# Substitutions in a nanobody directed at a DUF309 protein

The surface this nanobody covers is built from helices and adjoining loops, and it mixes polar, charged and nonpolar side chains. It belongs to a DUF309 domain-containing protein from unclassified Ignavibacteria. All structures here are computer models, and every effect on binding is predicted from them rather than measured.

Target sequence: MEESEQFVKAVDQFNNADFFTAHDSFEELWSDCRTDGRDFLQGLVQLSVGMFHLISGNFKGAVSQLSKSVEKLERFTPKFSEIDVFYVVSKVKNLIFEIEDFQKNDESKSLKELITYFIFPIKYQKENHYGDKDN

Starting nanobody: QVQLQESGGGLVQPGGSLRLSCAASGSTNNLLVMGWYRQTPGNQRELVATISINGKAEYADSLKGRFTISRENAENTVYLQMNSLKPEDTAIYYCKYVKLVNYLGAEDYWGQGTQVTVSS

Predicted starting complex, target first:
Amino acid sequence: MEESEQFVKAVDQFNNADFFTAHDSFEELWSDCRTDGRDFLQGLVQLSVGMFHLISGNFKGAVSQLSKSVEKLERFTPKFSEIDVFYVVSKVKNLIFEIEDFQKNDESKSLKELITYFIFPIKYQKENHYGDKDN
Amino acid sequence: QVQLQESGGGLVQPGGSLRLSCAASGSTNNLLVMGWYRQTPGNQRELVATISINGKAEYADSLKGRFTISRENAENTVYLQMNSLKPEDTAIYYCKYVKLVNYLGAEDYWGQGTQVTVSS
């Protein structure tokens, strides 16, 4: 499996809410990485672990890992490896706020609502398209 | 795809107890909420109880104190302990699971139901 294919697969796992598997896939990429992108991959590992804690109902673990992911990923805004990192970081920050707000006795919102309203994809940044792909 | 199988229904005398169970098989990751509903002929299904993945339970007001919901996450199974049963508890009981399927949202899965009859 080529390196770019492994990364796309890990992103797909995350976007399909398979957060435990996504963390494994990003961790494997991180362990093999020798470039500046190593810290970016570590941020995605922490993001995936944080999301897994969230859907498991471990809010302290979720906030801890998501906060660490922001610290890593912010250095790669707005775009890295074709990922819209500004979007991802913005979504993680909003999610941390919503988890902490939920913990302060928000009886009007269920766990289902918290998760389904505030989860998000790892999103690629759209590139300008100059010409036709046909040739 | 999640398949749900209820068990534990049957005939019981007033004042008796039953324990319903519902096990999930198939793609059982991300089961956020498990629950029980019941239905009598000619009526809509009504909520009995739900339990979220973190163990928080919610009950229909009229049933609080007689029914207890619990879940075993390792076996993807939800239980309903029904005590002090009354004839008006006679219904088909359905389990429902809510699964987070992707970033777009969650899906509901229903069992086929198990009959509970409370009669002298």
């Amino acid at each position: 499996m080529e390196e770019s294919e492994q990364f796309v697969k890990a992103v797909d796992q995350f976007n399909n809410a398979d957060f435990f598997t996504a963390h494994d896939s990003f961790e494997e990429l991180w362990s093999d990485c020798r470039t500046d992108g190593r810290d970016f991959l570590q941020g995605l590992v922490q993001l995936s672990v944080g999301m897994f804690h969230l859907i498991s109902g471990n809010f302290k673990g979720a906030v801890s890992q998501l906060s660490k992911s922001v610290e890593k990923l912010e250095r790669f805004t707005p775009k890295f490896s074709e990922i819209d990192v500004f979007y991802v970081v913005s979504k993680v920050k909003n999610l941390i706020f919503e988890i902490e707000d939920f913990q302060k006795n928000d009886e009007s919102k269920s766990l289902k609502e918290l998760i389904t309203y505030f989860i998000f994809p790892i999103k690629y940044q759209k590139e300008n398209h100059y010409g036709d792909k046909d040739n | 795809q999640v398949q749900l199988q209820e068990s534990g229904g049957g005939l019981v005398q007033p004042g008796g107890s039953l324990r319903l169970s519902c096990a999930a098989s198939g793609s059982t990751n991300n089961l956020l909420v498990m629950g029980w509903y019941r239905q009598t002929p000619g009526n809509q299904r009504e909520l009995v109880a739900t339990i979220s993945i973190n163990g928080k339970a919610e009950y229909a007001d009229s049933l609080k104190g007689r029914f207890t919901i619990s879940r075993e996450n390792a076996e993807n199974t939800v239980y309903l302990q029904m005590n002090s049963l009354k004839p008006e508890d006679t219904a088909i009981y359905y389990c429902k699971y809510v699964k987070l399927v992707n970033y777009l949202g969650a899906e509901d899965y229903w069992g086929q139901g198990t009959q509970v009859t409370v009669s002298s």

Residues are numbered sequentially along each chain, not by an antibody convention. Every substitution is made in the binder, within its three binding loops, CDR1, CDR2 and CDR3. Each variant is built on and compared with the baseline, the best design up to that point.

## V33T and N102S

The V33T/N102S variant is predicted to lose affinity. In CDR1, Thr33 only grazes target Lys112, as valine did. In CDR3, Ser102 rests against target Asn16, as asparagine did. These unchanged contacts do not explain the loss, and neither substitution can be singled out. The starting design remains the baseline.

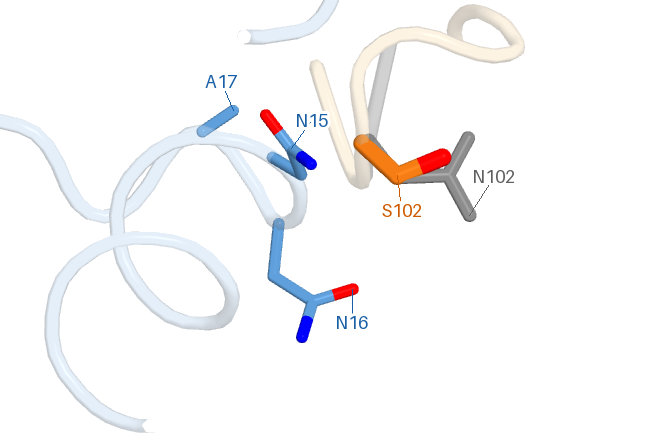
N102S beside target Asn15, Asn16 and Ala17, with the old side chain gray, the new one orange and target residues blue. Throughout, dashed lines are the polar contacts of just the one model drawn; some don't hold up in repeat predictions, and the text doesn't count them.

## V101L

If V101L is applied, binding is expected to fall sharply. Val101 in CDR3 only brushes target Asn16 and Ala17, yet with leucine the model finds no reliable placement for the binder. A residue that makes little contact may still matter, perhaps by shaping its loop. Valine stays.

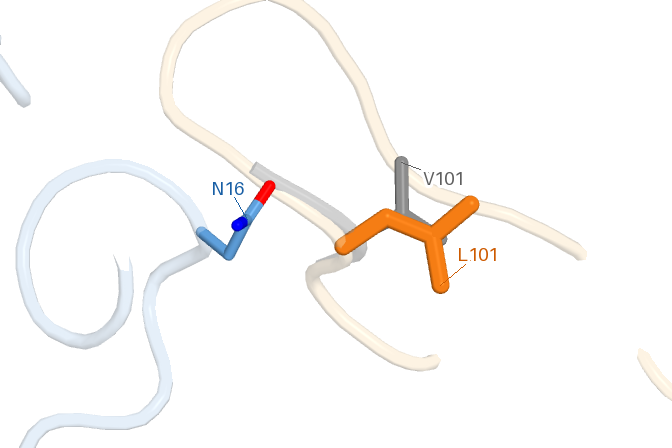
V101L next to target Asn16.

## Y103K

In the model, Y103K renders the binder far less sticky toward the target. Tyr103 in CDR3 lies against target Asn15, Phe120 and Pro121, and its backbone hydrogen-bonds to that of Asn15. The lysine variant has no dependable bound arrangement. Lysine has the same backbone groups, so the likely problem is trading a broad, flat ring for a flexible, charged chain. Tyrosine is retained.

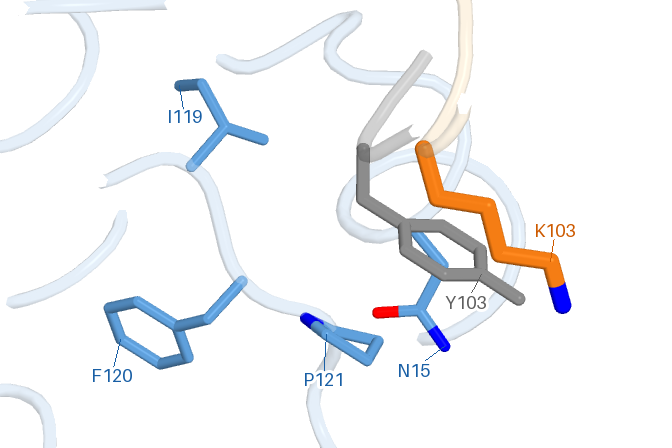
Y103K among target Asn15, Ile119, Phe120 and Pro121.

## L32W

Against the baseline, L32W likely loses on binding by a wide margin. Leu32 in CDR1 makes a nonpolar contact with target Ile115, whereas the tryptophan variant cannot be positioned with confidence. Both side chains are hydrophobic, which suggests that the large, rigid indole ring is the wrong shape for this space. Leucine stays.

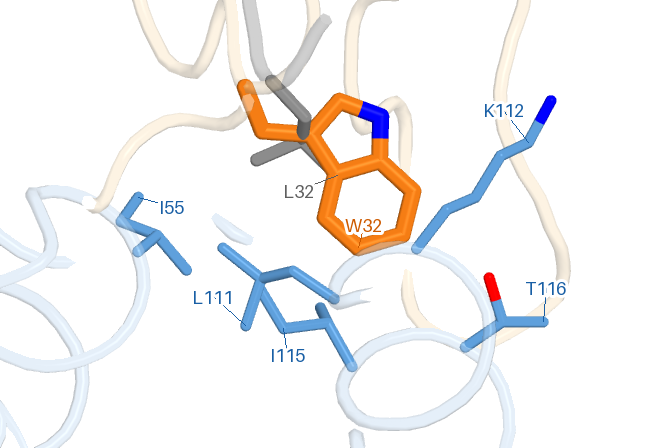
L32W with target Ile55, Leu111, Lys112, Ile115 and Thr116.

## V33D

The verdict on V33D is a predicted improvement. Where valine hardly reached target Lys112, Asp33 settles against it. No salt bridge appears in this model, but a negative carboxylate beside a positive lysine is a plausible source of the gain. The gain comes even though binder Leu32 loses contact with target Ile115, and binder Ser52 with target Leu111. This variant becomes the baseline.

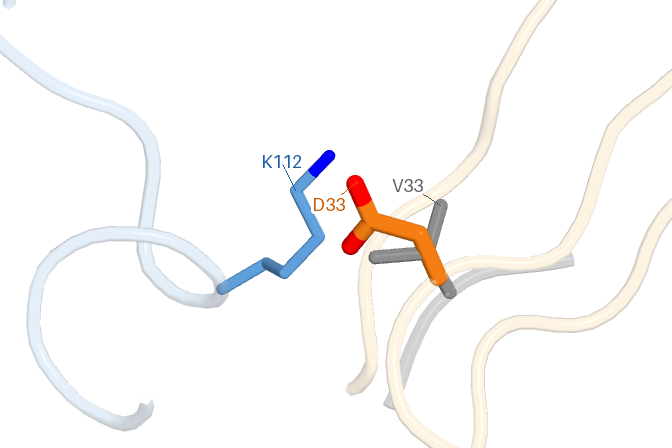
V33D beside target Lys112.

## N29R and N102S

The N29R/N102S variant gains affinity in the prediction. Asn29 in CDR1 has no stable partner, but the longer, positively charged Arg29 reaches target Asp18 and forms a salt bridge. Ser102 preserves the contact with target Asn16. The new charge pair is an appealing explanation, although the two effects cannot be separated. Both substitutions join Asp33 in the baseline.

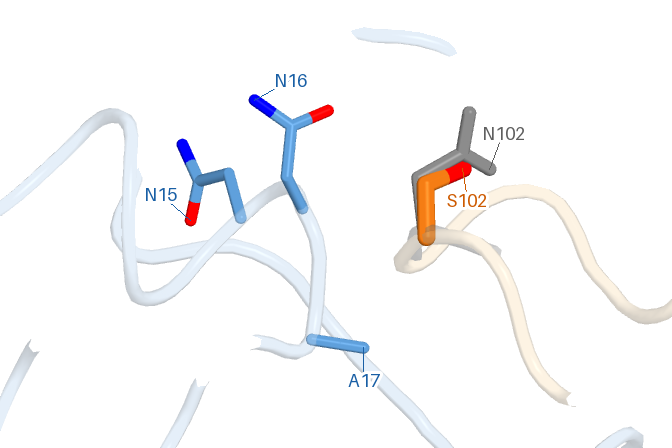
N102S, one of the paired substitutions, with target Asn15, Asn16 and Ala17.

## S102H

If S102H is introduced, computed binding drops steeply. His102 lies against target Asn16 just as serine does, so the contacts alone give no reason. One possibility is that a ring is harder to accommodate here than the compact polar side chains of serine and asparagine. Serine is kept.

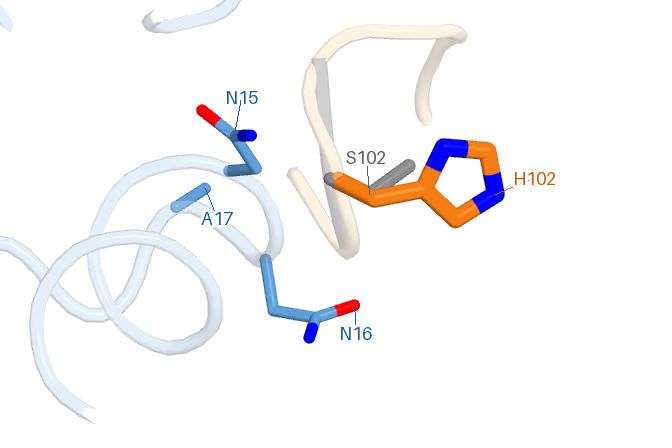
S102H near target Asn15, Asn16 and Ala17.

## D33W

D33W is predicted to make the binder cling much less tightly. Trp33 still presses against target Lys112, but it replaces a small, negative side chain with a bulky, neutral one. Merely touching the lysine appears to be insufficient, and the complementary charge is probably what is missed. The baseline keeps Asp33.

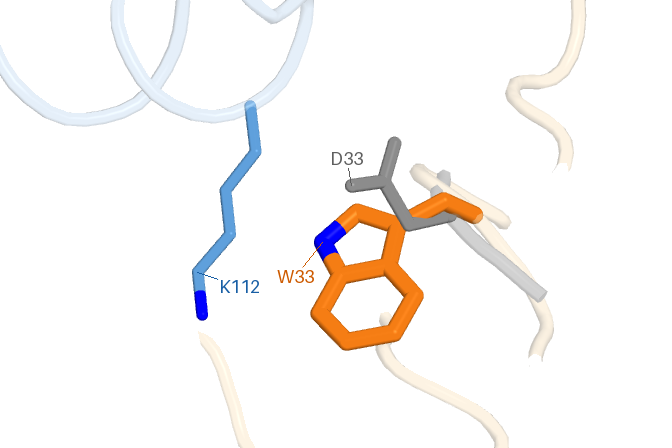
D33W next to target Lys112.

## D33W and N54T

Compared with the baseline, D33W with N54T likely binds far more weakly. Trp33 again takes over the contact with target Lys112. In CDR2, Asn54 lies against target Gly57, whereas Thr54 meets target Phe59, and binder Leu32 regains target Ile115. Since D33W alone produces a large predicted loss, this result shows only that N54T does not rescue it. Neither substitution is adopted.

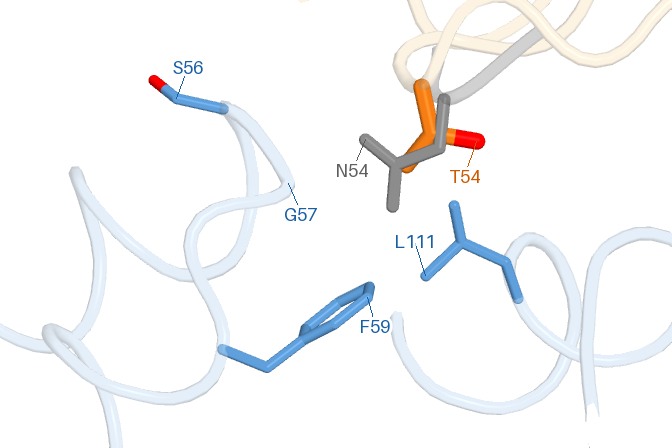
N54T with target Ser56, Gly57, Phe59 and Leu111.

## S102I

In summary, S102I is a major predicted setback. Serine contacts target Asn16, but with isoleucine no trustworthy complex emerges. A branched hydrocarbon offers nothing to the polar amide of that neighbor. Taken with histidine, the result suggests that position 102 needs to be both compact and polar, and serine remains.

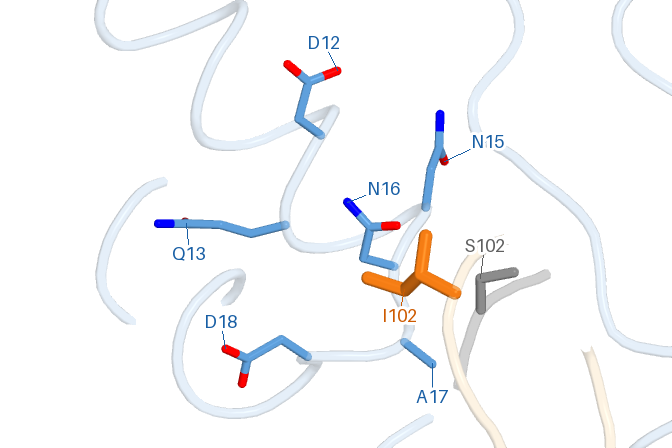
S102I laid onto the earlier design's pose, with target Asp12, Gln13, Asn15, Asn16, Ala17 and Asp18.

## Y103R

The Y103R variant is expected to lose much of its affinity. In the current baseline, Tyr103 keeps its backbone hydrogen bond and its contacts with target Asn15, Phe120 and Pro121, and it also touches target Tyr130. Arginine, like lysine, leaves the binder's placement uncertain. Even its flat guanidinium group seems a poor replacement for an aromatic ring among these mostly ring-bearing neighbors. Tyrosine stays.

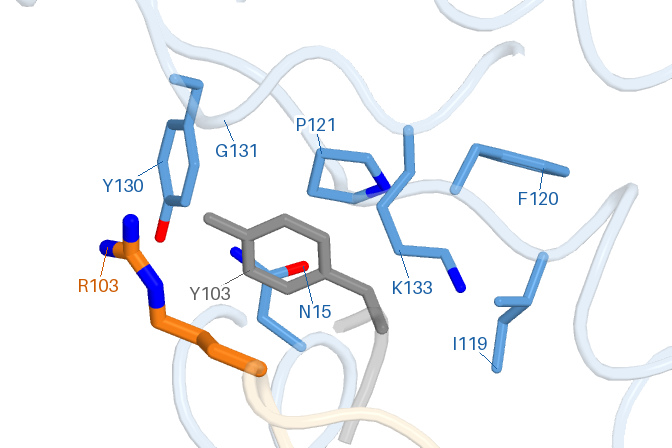
Y103R laid onto the earlier design's pose, with target Asn15, Ile119, Phe120, Pro121, Tyr130, Gly131 and Lys133.

## D33T

If D33T is applied, predicted binding goes down substantially. Thr33 makes only glancing contact with target Lys112, and binder Leu32, which now leans on that lysine in the baseline, shifts back to target Ile115. Threonine is small and polar, so bulk cannot account for this loss. Valine, threonine and tryptophan all rank below aspartate here, pointing to negative charge as the useful property. Asp33 is retained.

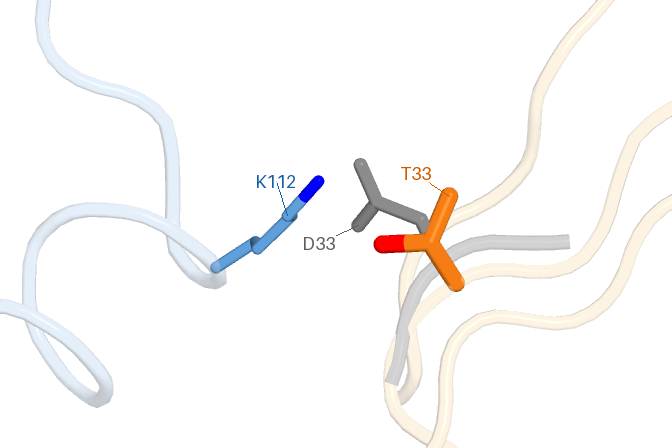
D33T beside target Lys112.

## L32F

As modelled, L32F leaves the binder far less sticky. Phe32 contacts target Lys112 as leucine does, and binder Asp108 gains a salt bridge to the same lysine, but binder Asp33 loses its contact there. The ring may disturb that neighboring pair, and a new salt bridge evidently does not guarantee a better interface. With both aromatic replacements faring poorly, leucine stays.

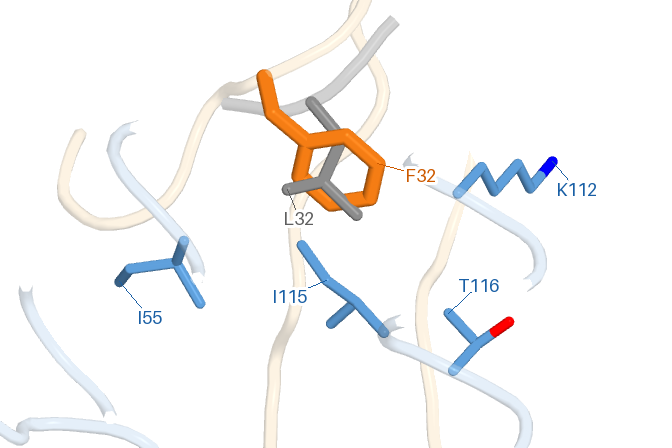
L32F among target Ile55, Lys112, Ile115 and Thr116.

## S52D

Against the baseline, S52D likely wins on binding. Ser52 in CDR2 no longer has a consistent target contact, and Asp52 only skims target Leu111. The more telling changes lie elsewhere: binder Asp33 now forms a salt bridge with target Lys112, while binder Leu32 lets go of that lysine. The benefit may therefore be indirect, arising from a small repositioning or from extra negative charge in the area. Asp52 enters the baseline.

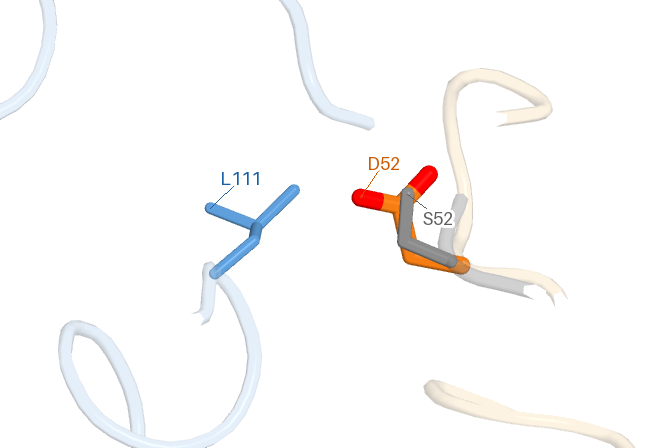
S52D next to target Leu111.

## L100N

The predicted result for L100N is a severe setback. Leu100 in CDR3 nestles against target Ala17, Ile115 and Ile119, a wholly nonpolar group, and the asparagine variant yields no convincing bound structure. The two side chains are similar in size and branching, so polarity is the probable cause. An amide placed here would give up water without finding side chains to hydrogen-bond with. Leucine is kept.

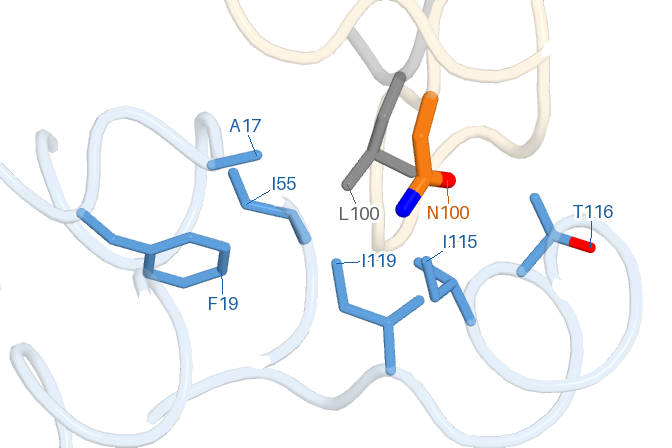
L100N laid onto the earlier design's pose, with target Ala17, Phe19, Ile55, Ile115, Thr116 and Ile119.

## N30V

The N30V variant suffers a large loss of computed affinity. Asn30 in CDR1 touches target Ile55 and hydrogen-bonds to the backbone of target Ala17. Valine keeps the first contact but cannot make the second. Binder Lys56 also loses its hydrogen bond to the backbone of target Asp106, while binder Leu32 returns to target Lys112. The amide probably helps hold the binder in register, and Asn30 remains.

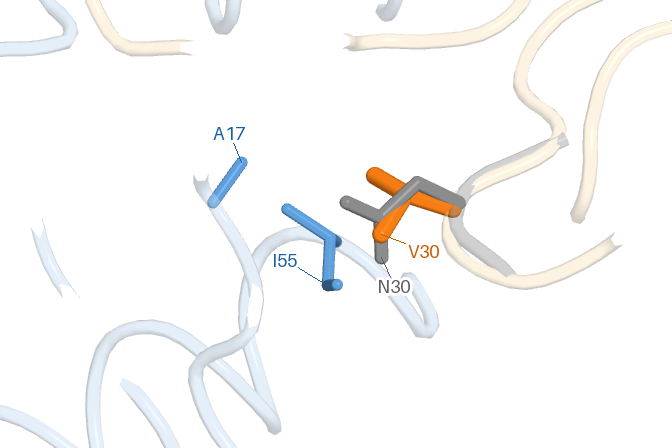
N30V with target Ala17 and Ile55.

## R29F

If R29F is made, binding is predicted to decline. Arg29 rests against target Asp18 in this baseline, though without a clear salt bridge, whereas Phe29 merely brushes target Ala17. A long, positive side chain seems better suited to this acidic spot than a neutral ring. The loss supports a role for arginine in the earlier paired gain without proving it. Arg29 stays.

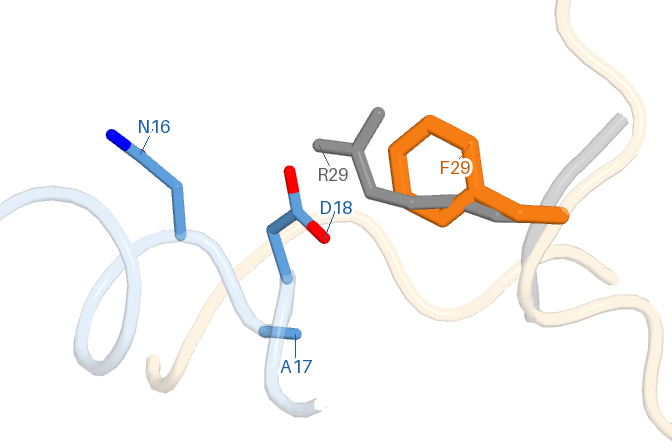
R29F near target Asn16, Ala17 and Asp18.

## V101H

V101H is expected to render the binder less sticky. Like valine, His101 scarcely touches target Asn16 and Ala17, but other contacts change. Binder Asn30 loses target Ile55, and binder Lys56 loses its hydrogen bond to target Asp106. Target Ile115 parts from binder Leu100 and meets binder Leu32 instead. Together with the leucine result, this suggests that the short, branched valine helps set how the binder sits. The baseline is unchanged.

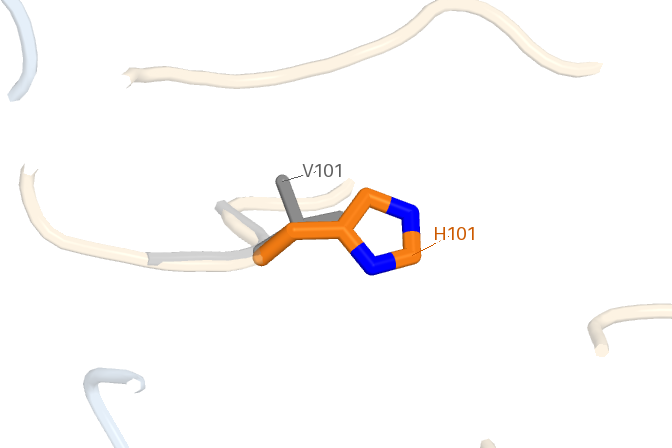
V101H in close-up, with no target residue near enough to be drawn.

## The resulting design

The best design carries N29R, V33D, S52D and N102S. It is predicted to bind far better than the starting nanobody, and its interface is modelled with confidence.

Final sequence: QVQLQESGGGLVQPGGSLRLSCAASGSTRNLLDMGWYRQTPGNQRELVATIDINGKAEYADSLKGRFTISRENAENTVYLQMNSLKPEDTAIYYCKYVKLVSYLGAEDYWGQGTQVTVSS

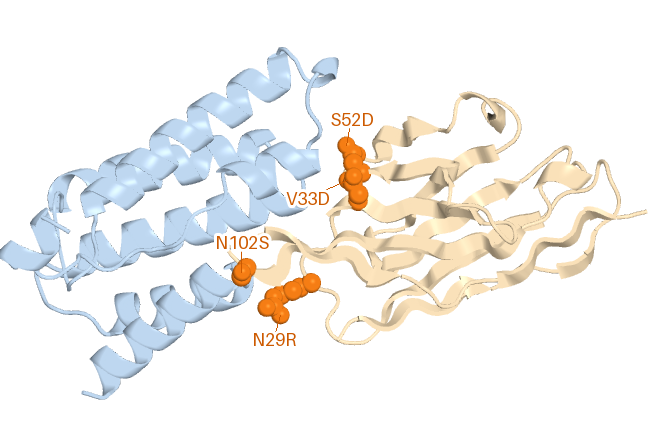
The whole final complex, with the target pale blue, the binder pale orange and the side chains that differ from the start as orange spheres.

## What this target asks of a binder

The predictions favor a nonpolar anchor in CDR3, with binder Leu100 against target Ala17, Ile115 and Ile119, and the aromatic Tyr103 against target Asn15, Phe120 and Pro121. They also favor complementary charges in CDR1: aspartate at 33 for target Lys112 and, less decisively, arginine at 29 for target Asp18. Aspartate at 52 appears to help indirectly.

Hydrogen bonds to the target backbone complete the modelled interface. Binder Asn30 reaches Ala17, Tyr103 reaches Asn15, Asn54 reaches Gly57 and Lys56 reaches Asp106. Binder Ile53 covers target Ser56 and Leu111, and binder Val98 meets target Lys112, although neither position is tested here.

The models prefer leucine at binder position 32, valine at 101 and a compact polar residue at 102. They argue against aromatic rings at 32, uncharged residues at 33, loss of the amide at 30, a polar side chain at 100, larger residues at 101 or 102, and lysine or arginine at 103. On this surface, predicted binding benefits more from matching charge, polarity and shape than from adding bulk.